# Antibody substitutions against the MgtE intracellular domain

A lysine near the target's N-terminus, held by two heavy-chain glutamates in the starting model, was the most distinctive residue of this site. The target was the magnesium transporter MgtE intracellular domain-containing protein from Bacilli bacterium, and the binder was an antibody Fv. All structures and binding changes here were computed, not observed.

Target: MDIKKIIPFLDDESLNLLVDKALEGKISESELVYALPFLSQEHITKVYQAIVEKRITFKIEVLLPFMSEALVEDLYSKVINKETDIIDEAVILPFLKPDKIKSMFINYINKL

Starting Fv: VH: EVQLQESGAELMKPGASVKISCKATGYTDTDAYTEWIKQRPGHSLEWIGEIKISEGLTYYNEKVKGKVTFTADASSNTAYMQLSSLTSEDSAVYYCAREDGTIEYWGQGTTLTVSS VL: DIELTQSPATLSVTPGDSVSLSCRASQSVKKALHWYQQKSHESPRLLIKYIPFKLSGIPSRFSGSGSGTDFTLSINSVETEDFGVYFCQQTLTDPYTFGGGTKLDIK

A model of the two together, with the target as the first chain:
């Protein structure tokens, strides 16, 4: 079965199964990448958490374009607080809103 | 670090056949398709088809059936496109492209000129 | 085959202008619509994969919108490096097809 050709036509139940198999390590990274544009934010959040918790080995960079603002901010916070080392903070910056970068900088400098 | 290197420019006579190569280095994804795209001077891009090297699975634009054949050599991570019965309408730049993660890599293009 | 019609064919602008490029499909392609940039003598470069998802490393001034049959690529405050030809592509249905392109020229 050519998963690339059928993913745009899958319903939510089928996408749930795909994500479940990805979390079990039974889906390749390329197969997940084909699905990413069609996944819900709930799916993206599950995959994000599994990567950050090192339950699966997908590259977090693959997920970044599809992550919500809240998830991108969570990732950045974890990296700058050294709670994870899965990605260089510089790679995250292009995905953060300028207002959020300003807020984070102001909070940082005021604690000095 | 993925790079796609295509074979060099070709000057061919009408009726001949040519085989264009697309070699990947640094490629980590075994399930990605290699896309083949044609661009005539002053024209848009035209999808020729694709090959999935790991399975030998091919899809062709119906407009090129009988003219184009895709093959691959998994050991050298190289895709090939053969064009037969060349005419002046086959004169174009031919690109290969494929994904690794969310990044799409393109070859530099192979210029094919068909003249008598 | 799904026909993609891009308009305008040529768009002449001054750096700093904001522009919108149109791509219309002959039938719905859902979100399977992509945008490429091609500069003179270069291979195409993918900007937007499956509207509206912008790829890593693409400047924030680029954005894509639309679904179904009507799509737009927007460039906020055009820079000199943005001049070139822009193509839309659909990958919902074989054969994959490209639009005719919009040339973005300096005025």
């Amino acid at each position: 079965m050519d998963i690339k050709k059928i993913i745009p036509f899958l319903d939510d139940e089928s996408l749930n199964l795909l994500v479940d198999k990805a979390l079990e390590g039974k889906i390749s990274e390329s197969e997940l990448v084909y699905a990413l544009p069609f996944l819900s934010q709930e799916h993206i959040t599950k995959v994000y958490q599994a990567i950050v918790e090192k339950r699966i080995t997908f590259k977090i960079e693959v997920l970044l374009p599809f992550m919500s603002e809240a998830l991108v901010e969570d990732l950045y916070s974890k990296v700058i607080n050294k709670e994870t080392d899965i990605i260089d903070e510089a790679v995250i910056l292009p995905f953060l809103k300028p207002d959020k970068i300003k807020s984070m900088f102001i909070n940082y400098i005021n604690k000095l | 670090e993925v790079q796609l290197q295509e074979s060099g420019a070709e000057l061919m006579k009408p009726g001949a056949s040519v085989k264009i190569s697309c070699k990947a280095t640094g490629y980590t994804d075994t399930d990605a398709y290699t896309e083949w795209i044609k661009q005539r001077p002053g024209h848009s891009l035209e999808w020729i088809g694709e090959i999935k090297i790991s399975e030998g699975l091919t899809y062709y634009n119906e407009k090129v059936k009988g003219k184009v054949t895709f093959t691959a050599d998994a050991s050298s991570n190289t895709a090939y496109m053969q064009l037969s019965s060349l005419t002046s309408e086959d004169s174009a730049v031919y690109y290969c492209a494929r994904e690794d993660g969310t990044i799409e890599y393109w070859g530099q293009g192979t210029t094919l000129t068909v003249s008598s | 085959d799904i026909e993609l019609t891009q308009s305008p064919a040529t768009l002449s602008v001054t750096p700093g202008d904001s522009v919108s490029l149109s791509c219309r499909a002959s039938q719905s392609v859902k979100k399977a619509l992509h945008w490429y940039q091609q500069k003179s003598h270069e291979s195409p470069r993918l900007l937007i994969k499956y509207i509206p998802f912008k790829l890593s490393g693409i400047p924030s001034r680029f954005s894509g919108s639309g679904s179904g049959t009507d799509f737009t690529l927007s460039i906020n405050s055009v820079e000199t490096e943005d001049f070139g030809v822009y193509f839309c592509q659909q990958t919902l249905t074989d054969p994959y097809t490209f639009g005719g392109g919009t040339k973005l020229d300096i005025k």

Numbering runs sequentially along each chain, not by an antibody scheme. Each mutant was compared with the baseline, the best design so far, and its substitutions were kept only if it ranked higher.

## Heavy Asp29Leu + Glu35Gln + light Tyr50Lys

Heavy Asp29 hydrogen-bonded to target Ser30, heavy Glu35 paired with Lys4, and light Tyr50 lay against Pro37 and Phe38. The mutant ranked lower and could not be placed reliably. Losing a hydrogen bond, a salt bridge or an aromatic contact could each have contributed.

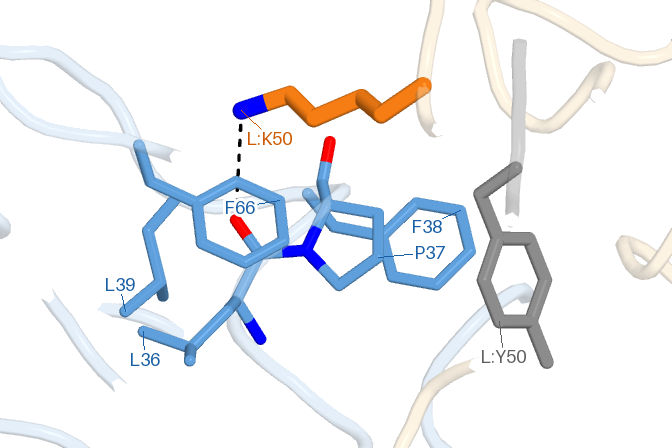
Light Tyr50Lys near target Pro37 and Phe38, with the old side chain gray, the new one orange and target residues blue. In every panel, a dashed line is a polar contact in that particular model; only those that persist from model to model count as bonds in the text.

## Heavy Ile53Met + Thr102Tyr + light Leu92Val

Heavy Ile53 had no stable contact, heavy Thr102 touched target Val62, and light Leu92 touched Phe9. Computed binding went up, making this the baseline. Tyr102 reached Val33, Lys59 and Val62, Val92 grazed Pro8, and Met53 stayed free. The Fv also shifted: heavy Glu99 engaged target Lys4 and Tyr34, while light Phe53 left Pro37 and Phe66. The larger ring may have helped, but so may the repositioning.

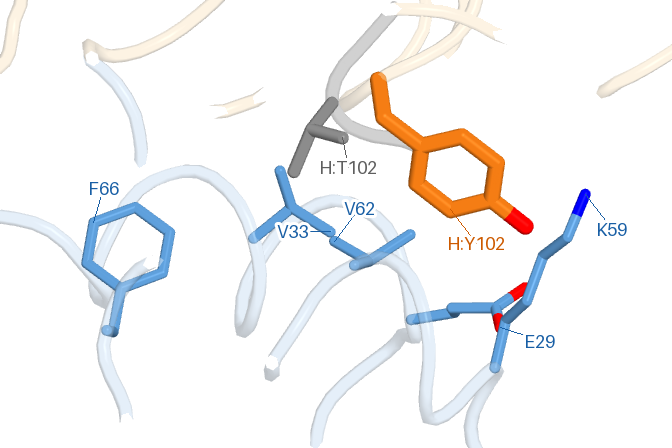
Heavy Thr102Tyr with target Val33, Lys59 and Val62.

## Light Tyr50Arg + Tyr96Leu

Light Tyr50 covered target Val33 and Pro37, while light Tyr96 touched Lys4 and hydrogen-bonded to Lys5. This mutant was predicted to bind far more weakly, and no dependable complex emerged. Arginine probably suited the nonpolar patch poorly, and leucine has no hydroxyl to offer a lysine.

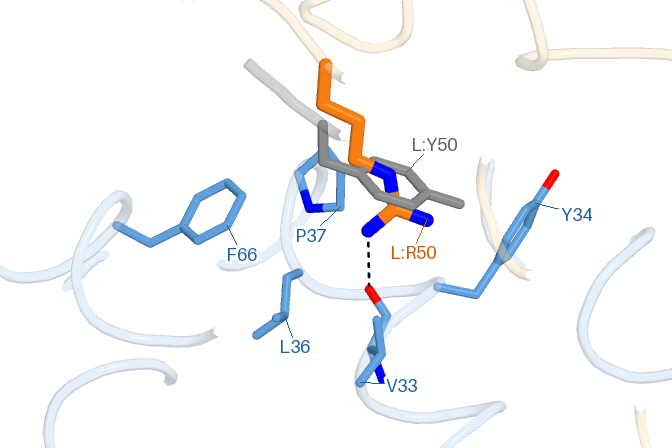
Light Tyr50Arg near target Val33 and Pro37.

## Heavy Asp29Ser + Thr58Pro + Glu99Trp + light Pro52Ser

Heavy Asp29 and Thr58 had no lasting contacts here. Heavy Glu99 bound target Lys4 and Tyr34, and light Pro52 touched Pro65. The mutant ranked higher and became the baseline. Trp99 rested on Val33 and Tyr34, and the other new residues made no stable contacts. Light Tyr50 gained target Pro65, and light Thr93 gained Pro8. Added nonpolar packing may have outweighed the lost salt bridge.

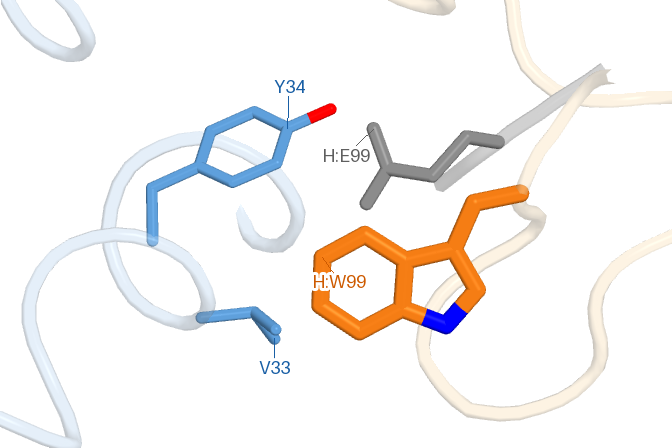
Heavy Glu99Trp with target Val33 and Tyr34, the old binder laid onto the new pose.

## Light Phe53Leu + Leu55Glu

Light Phe53 sat on target Pro65 and Phe95, while light Leu55 had no regular partner. Computed binding rose sharply, and both substitutions were kept. Leu53 retained both contacts and added Glu61 and Val62, whereas Glu55 stayed unengaged. Heavy Asp100 gained a backbone hydrogen bond to target Ser30. Leucine perhaps fitted better than the rigid ring, though it was not tested alone.

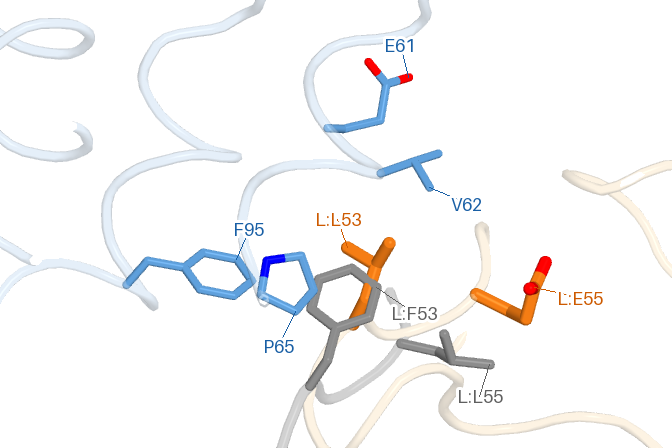
Light Phe53Leu + Leu55Glu with target Glu61, Val62, Pro65 and Phe95.

## Heavy Gly101Pro + Tyr102Ser + light Ala32Asn

Heavy Gly101 brushed target Val33 and Tyr34. Heavy Tyr102 hydrogen-bonded to Glu29 and touched Val33, Lys59 and Val62, and light Ala32 met Pro37. Predicted binding was weaker. Pro101 touched Val33 and Asn32 kept Pro37, but Ser102 held only Lys59. The heavy Asp100 bond to target Ser30 also disappeared, so proline may have distorted CDR-H3.

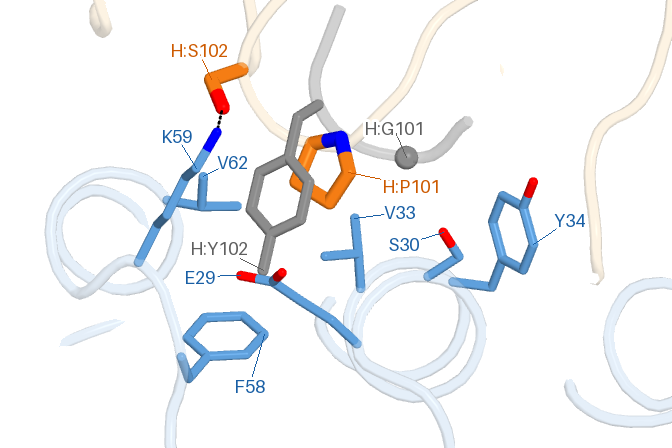
Heavy Gly101Pro + Tyr102Ser with target Glu29, Val33, Lys59 and Val62.

## Heavy Tyr59Phe + Gly101Glu

Heavy Tyr59 lay against target Asp2 and Lys5, hydrogen-bonding to the former, and heavy Gly101 skimmed Val33 and Tyr34. The pair ranked far lower. Phe59 kept the packing without the hydrogen bond, Glu101 came close to target Glu29, and heavy Asp100 lost its bond to Ser30. Charge repulsion and the missing hydroxyl were both plausible costs.

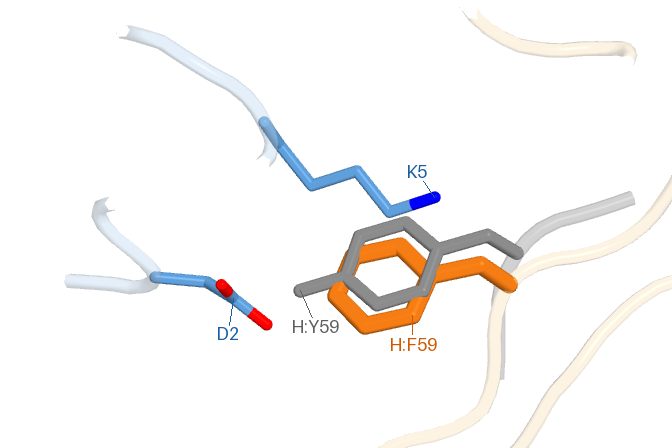
Heavy Tyr59Phe with target Asp2 and Lys5.

## Heavy Tyr59Lys + Trp99Tyr + light Tyr50Met

Heavy Tyr59 engaged target Asp2 and Lys5, heavy Trp99 now only grazed Tyr34, and light Tyr50 spanned Val33, Pro65 and Phe66. Computed binding fell steeply, with no trustworthy pose. Lys59 may have been repelled by target Lys5, and methionine may have been a poor replacement for a broad ring.

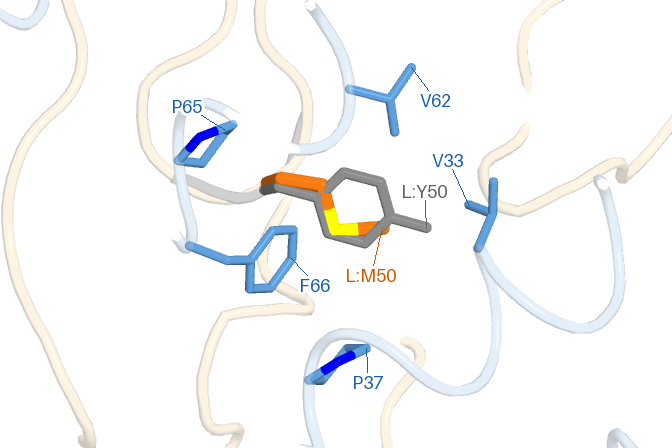
Light Tyr50Met, laid onto the earlier pose, with target Val33, Pro65 and Phe66.

## Light Lys31Asp + Ser52Ile

Light Lys31 hydrogen-bonded to the backbone of target Pro65 and leaned on Phe66, while light Ser52 lightly touched Pro65 and Phe95. The prediction was much weaker binding. Ile52 packed against both neighbours and Asp31 kept Phe66, but the hydrogen bond vanished. Aspartate cannot donate to a backbone carbonyl, which probably mattered.

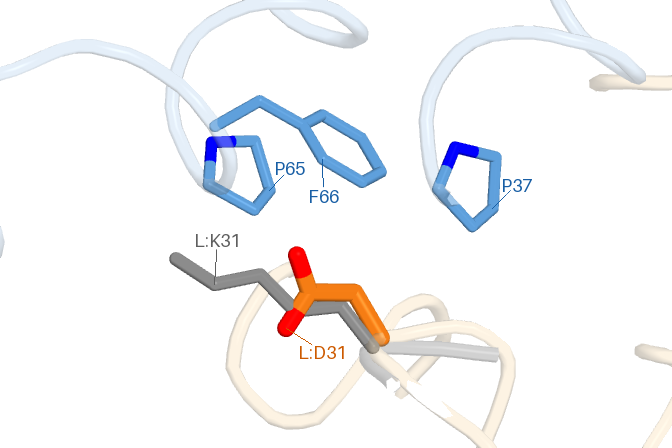
Light Lys31Asp with target Pro65 and Phe66.

## Heavy Glu50Ile + light Tyr96Phe

Heavy Glu50 formed salt bridges with target Lys4 and Lys5, and light Tyr96 touched Lys4 and hydrogen-bonded to Lys5. The mutant ranked far below the baseline, its placement uncertain. Both substitutions removed oxygen atoms, likely leaving the lysines short of polar partners.

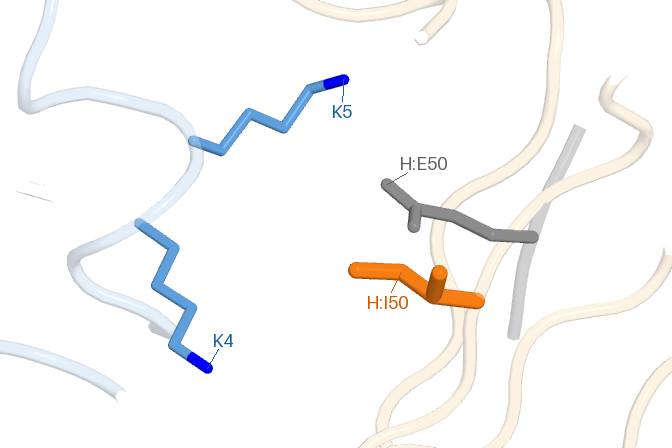
Heavy Glu50Ile near target Lys4 and Lys5.

## Heavy Ile103Asp + light Thr93Leu

Heavy Ile103 had no persistent contact, and light Thr93 touched target Pro8. This mutant was predicted to bind more tightly and became the baseline. Leu93 covered both Pro8 and Phe9, suggesting that a longer nonpolar side chain suited that patch. Asp103 remained unengaged, though an indirect effect could not be excluded.

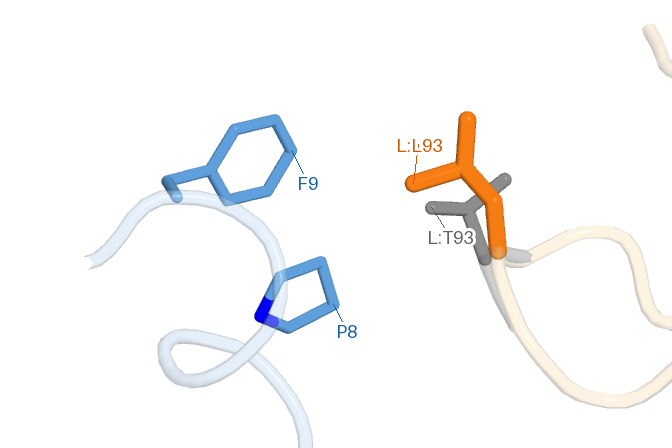
Light Thr93Leu with target Pro8 and Phe9.

## Heavy Asp100Lys + Gly101Tyr + light Lys30Gly + Leu93Ile

Heavy Asp100 grazed target Ser30, and heavy Gly101 grazed Val33 and Val62. Light Lys30 lay on Pro37 and Phe38, and light Leu93 on Pro8 and Phe9. Computed binding went down a long way. Lys100 and Gly30 made no stable contacts, Tyr101 only brushed Ser30 and Val33, and Ile93 lost Phe9. Thinner light-chain packing was one likely cause.

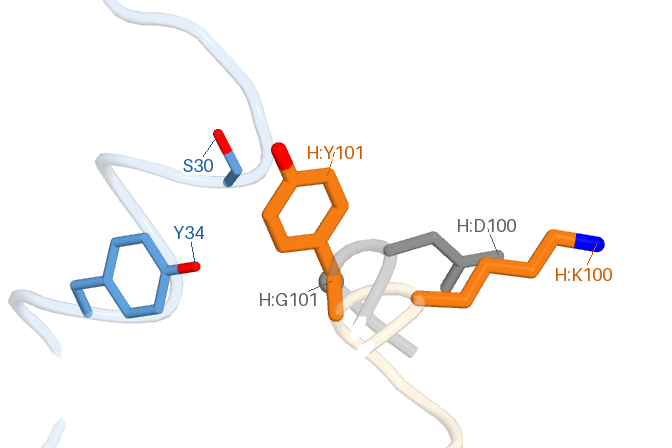
Heavy Asp100Lys + Gly101Tyr with target Ser30 and Tyr34.

## Heavy Glu50Arg + light Val92Gly

Heavy Glu50 paired with target Lys4 and Lys5, and light Val92 touched Phe38. The mutant ranked much lower. Arg50 found a salt bridge to Asp2, but both lysine pairings went, as did heavy Glu35's bridge to Lys4 and heavy Tyr59's bond to Asp2. Gly92 made only glancing contacts. Reversing the charge probably disrupted the whole polar network.

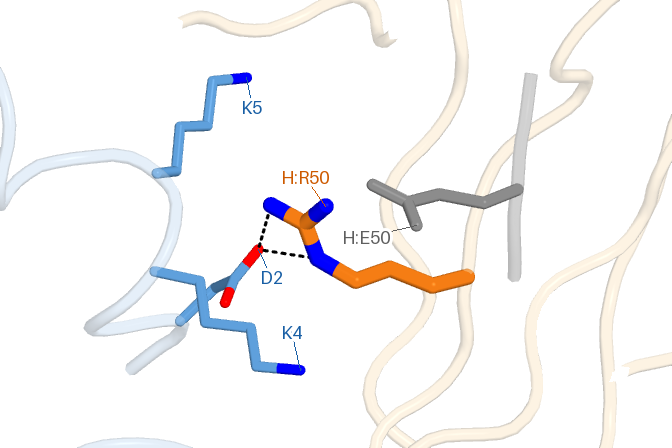
Heavy Glu50Arg with target Asp2, Lys4 and Lys5.

## Heavy Tyr102Thr + light Val92Leu

Both substitutions restored starting residues. Heavy Tyr102 hydrogen-bonded to target Glu29 and touched Lys59 and Val62, while light Val92 met Phe38. Computed binding was essentially unchanged, so the baseline stayed. Thr102 touched Glu29 and Lys59 without the hydrogen bond, and Leu92 kept Phe38. Several neighbouring contacts were also lost, so the contacts did not explain the tie. Tyr102 was apparently dispensable in this combination.

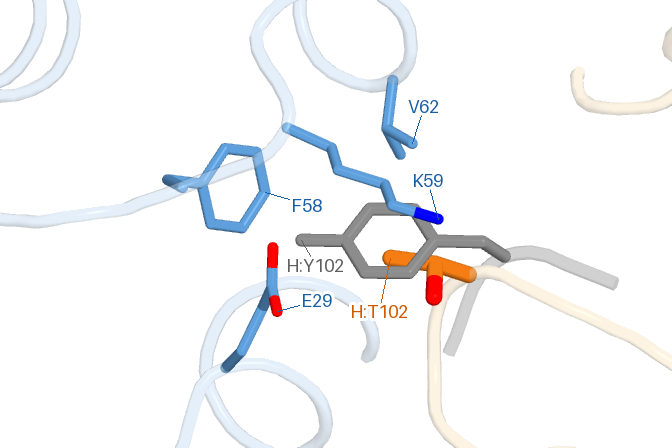
Heavy Tyr102Thr with target Glu29, Lys59 and Val62.

## Light Lys30Met + Tyr50Asp + Ser52Gly + Leu53Glu

Light Lys30 touched target Pro37 and Phe38, and light Tyr50 covered Val33, Val62, Pro65 and Phe66. Light Leu53 rested on Pro65 and Phe95, which light Ser52 grazed. Far weaker binding was predicted, without a credible pose. Two carboxylates facing a nonpolar surface were the likeliest problem.

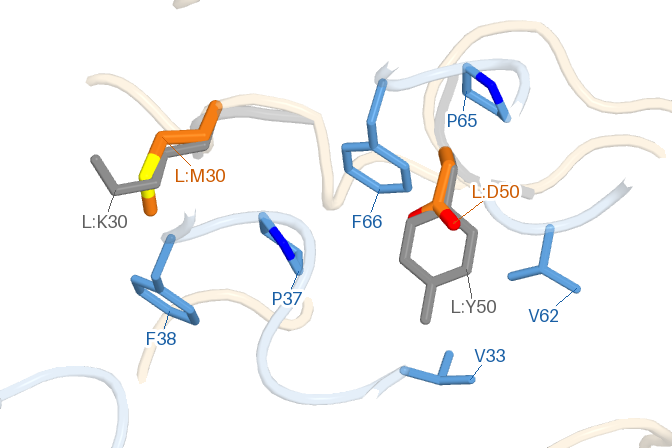
Light Lys30Met + Tyr50Asp, laid onto the earlier pose, with target Pro37, Phe38, Pro65 and Phe66.

## The resulting design

The best design was the baseline established by heavy Ile103Asp + light Thr93Leu. It ranked far above the start, with a confidently predicted interface.

Final Fv: VH: EVQLQESGAELMKPGASVKISCKATGYTSTDAYTEWIKQRPGHSLEWIGEIKMSEGLPYYNEKVKGKVTFTADASSNTAYMQLSSLTSEDSAVYYCARWDGYDEYWGQGTTLTVSS VL: DIELTQSPATLSVTPGDSVSLSCRASQSVKKALHWYQQKSHESPRLLIKYISLKESGIPSRFSGSGSGTDFTLSINSVETEDFGVYFCQQTVLDPYTFGGGTKLDIK

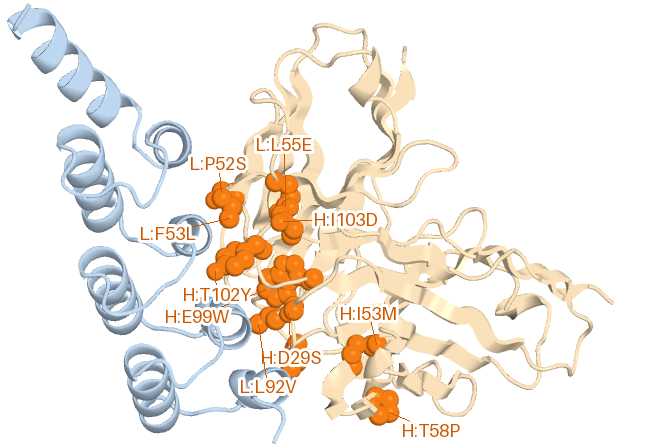
The final complex, with the target pale blue, the binder pale orange and side chains that differ from the start as orange spheres.

## What this target wants

The predictions favored acidic and hydroxyl partners around target Lys4 and Lys5: heavy Glu35 and Glu50, and light Asp94 and Tyr96. Heavy Tyr33 and Tyr59 supplied hydrogen bonds to neighbouring Asp2.

Elsewhere they favored nonpolar packing: light Tyr50 across target Val33, Val62, Pro65 and Phe66, light Leu53 on Pro65 and Phe95, light Leu93 on Pro8 and Phe9, and heavy Trp99 on Tyr34. Light Lys30 offered a long side chain to Pro37 and Phe38, and light Lys31 a donor to Pro65's backbone. Heavy position 102 accommodated tyrosine or threonine.

The predictions argued against removing acids or hydroxyls from the lysine network, placing an acid beside target Glu29, and replacing light Tyr50 or heavy Gly101. Every substitution came with others, so these preferences remain inferences.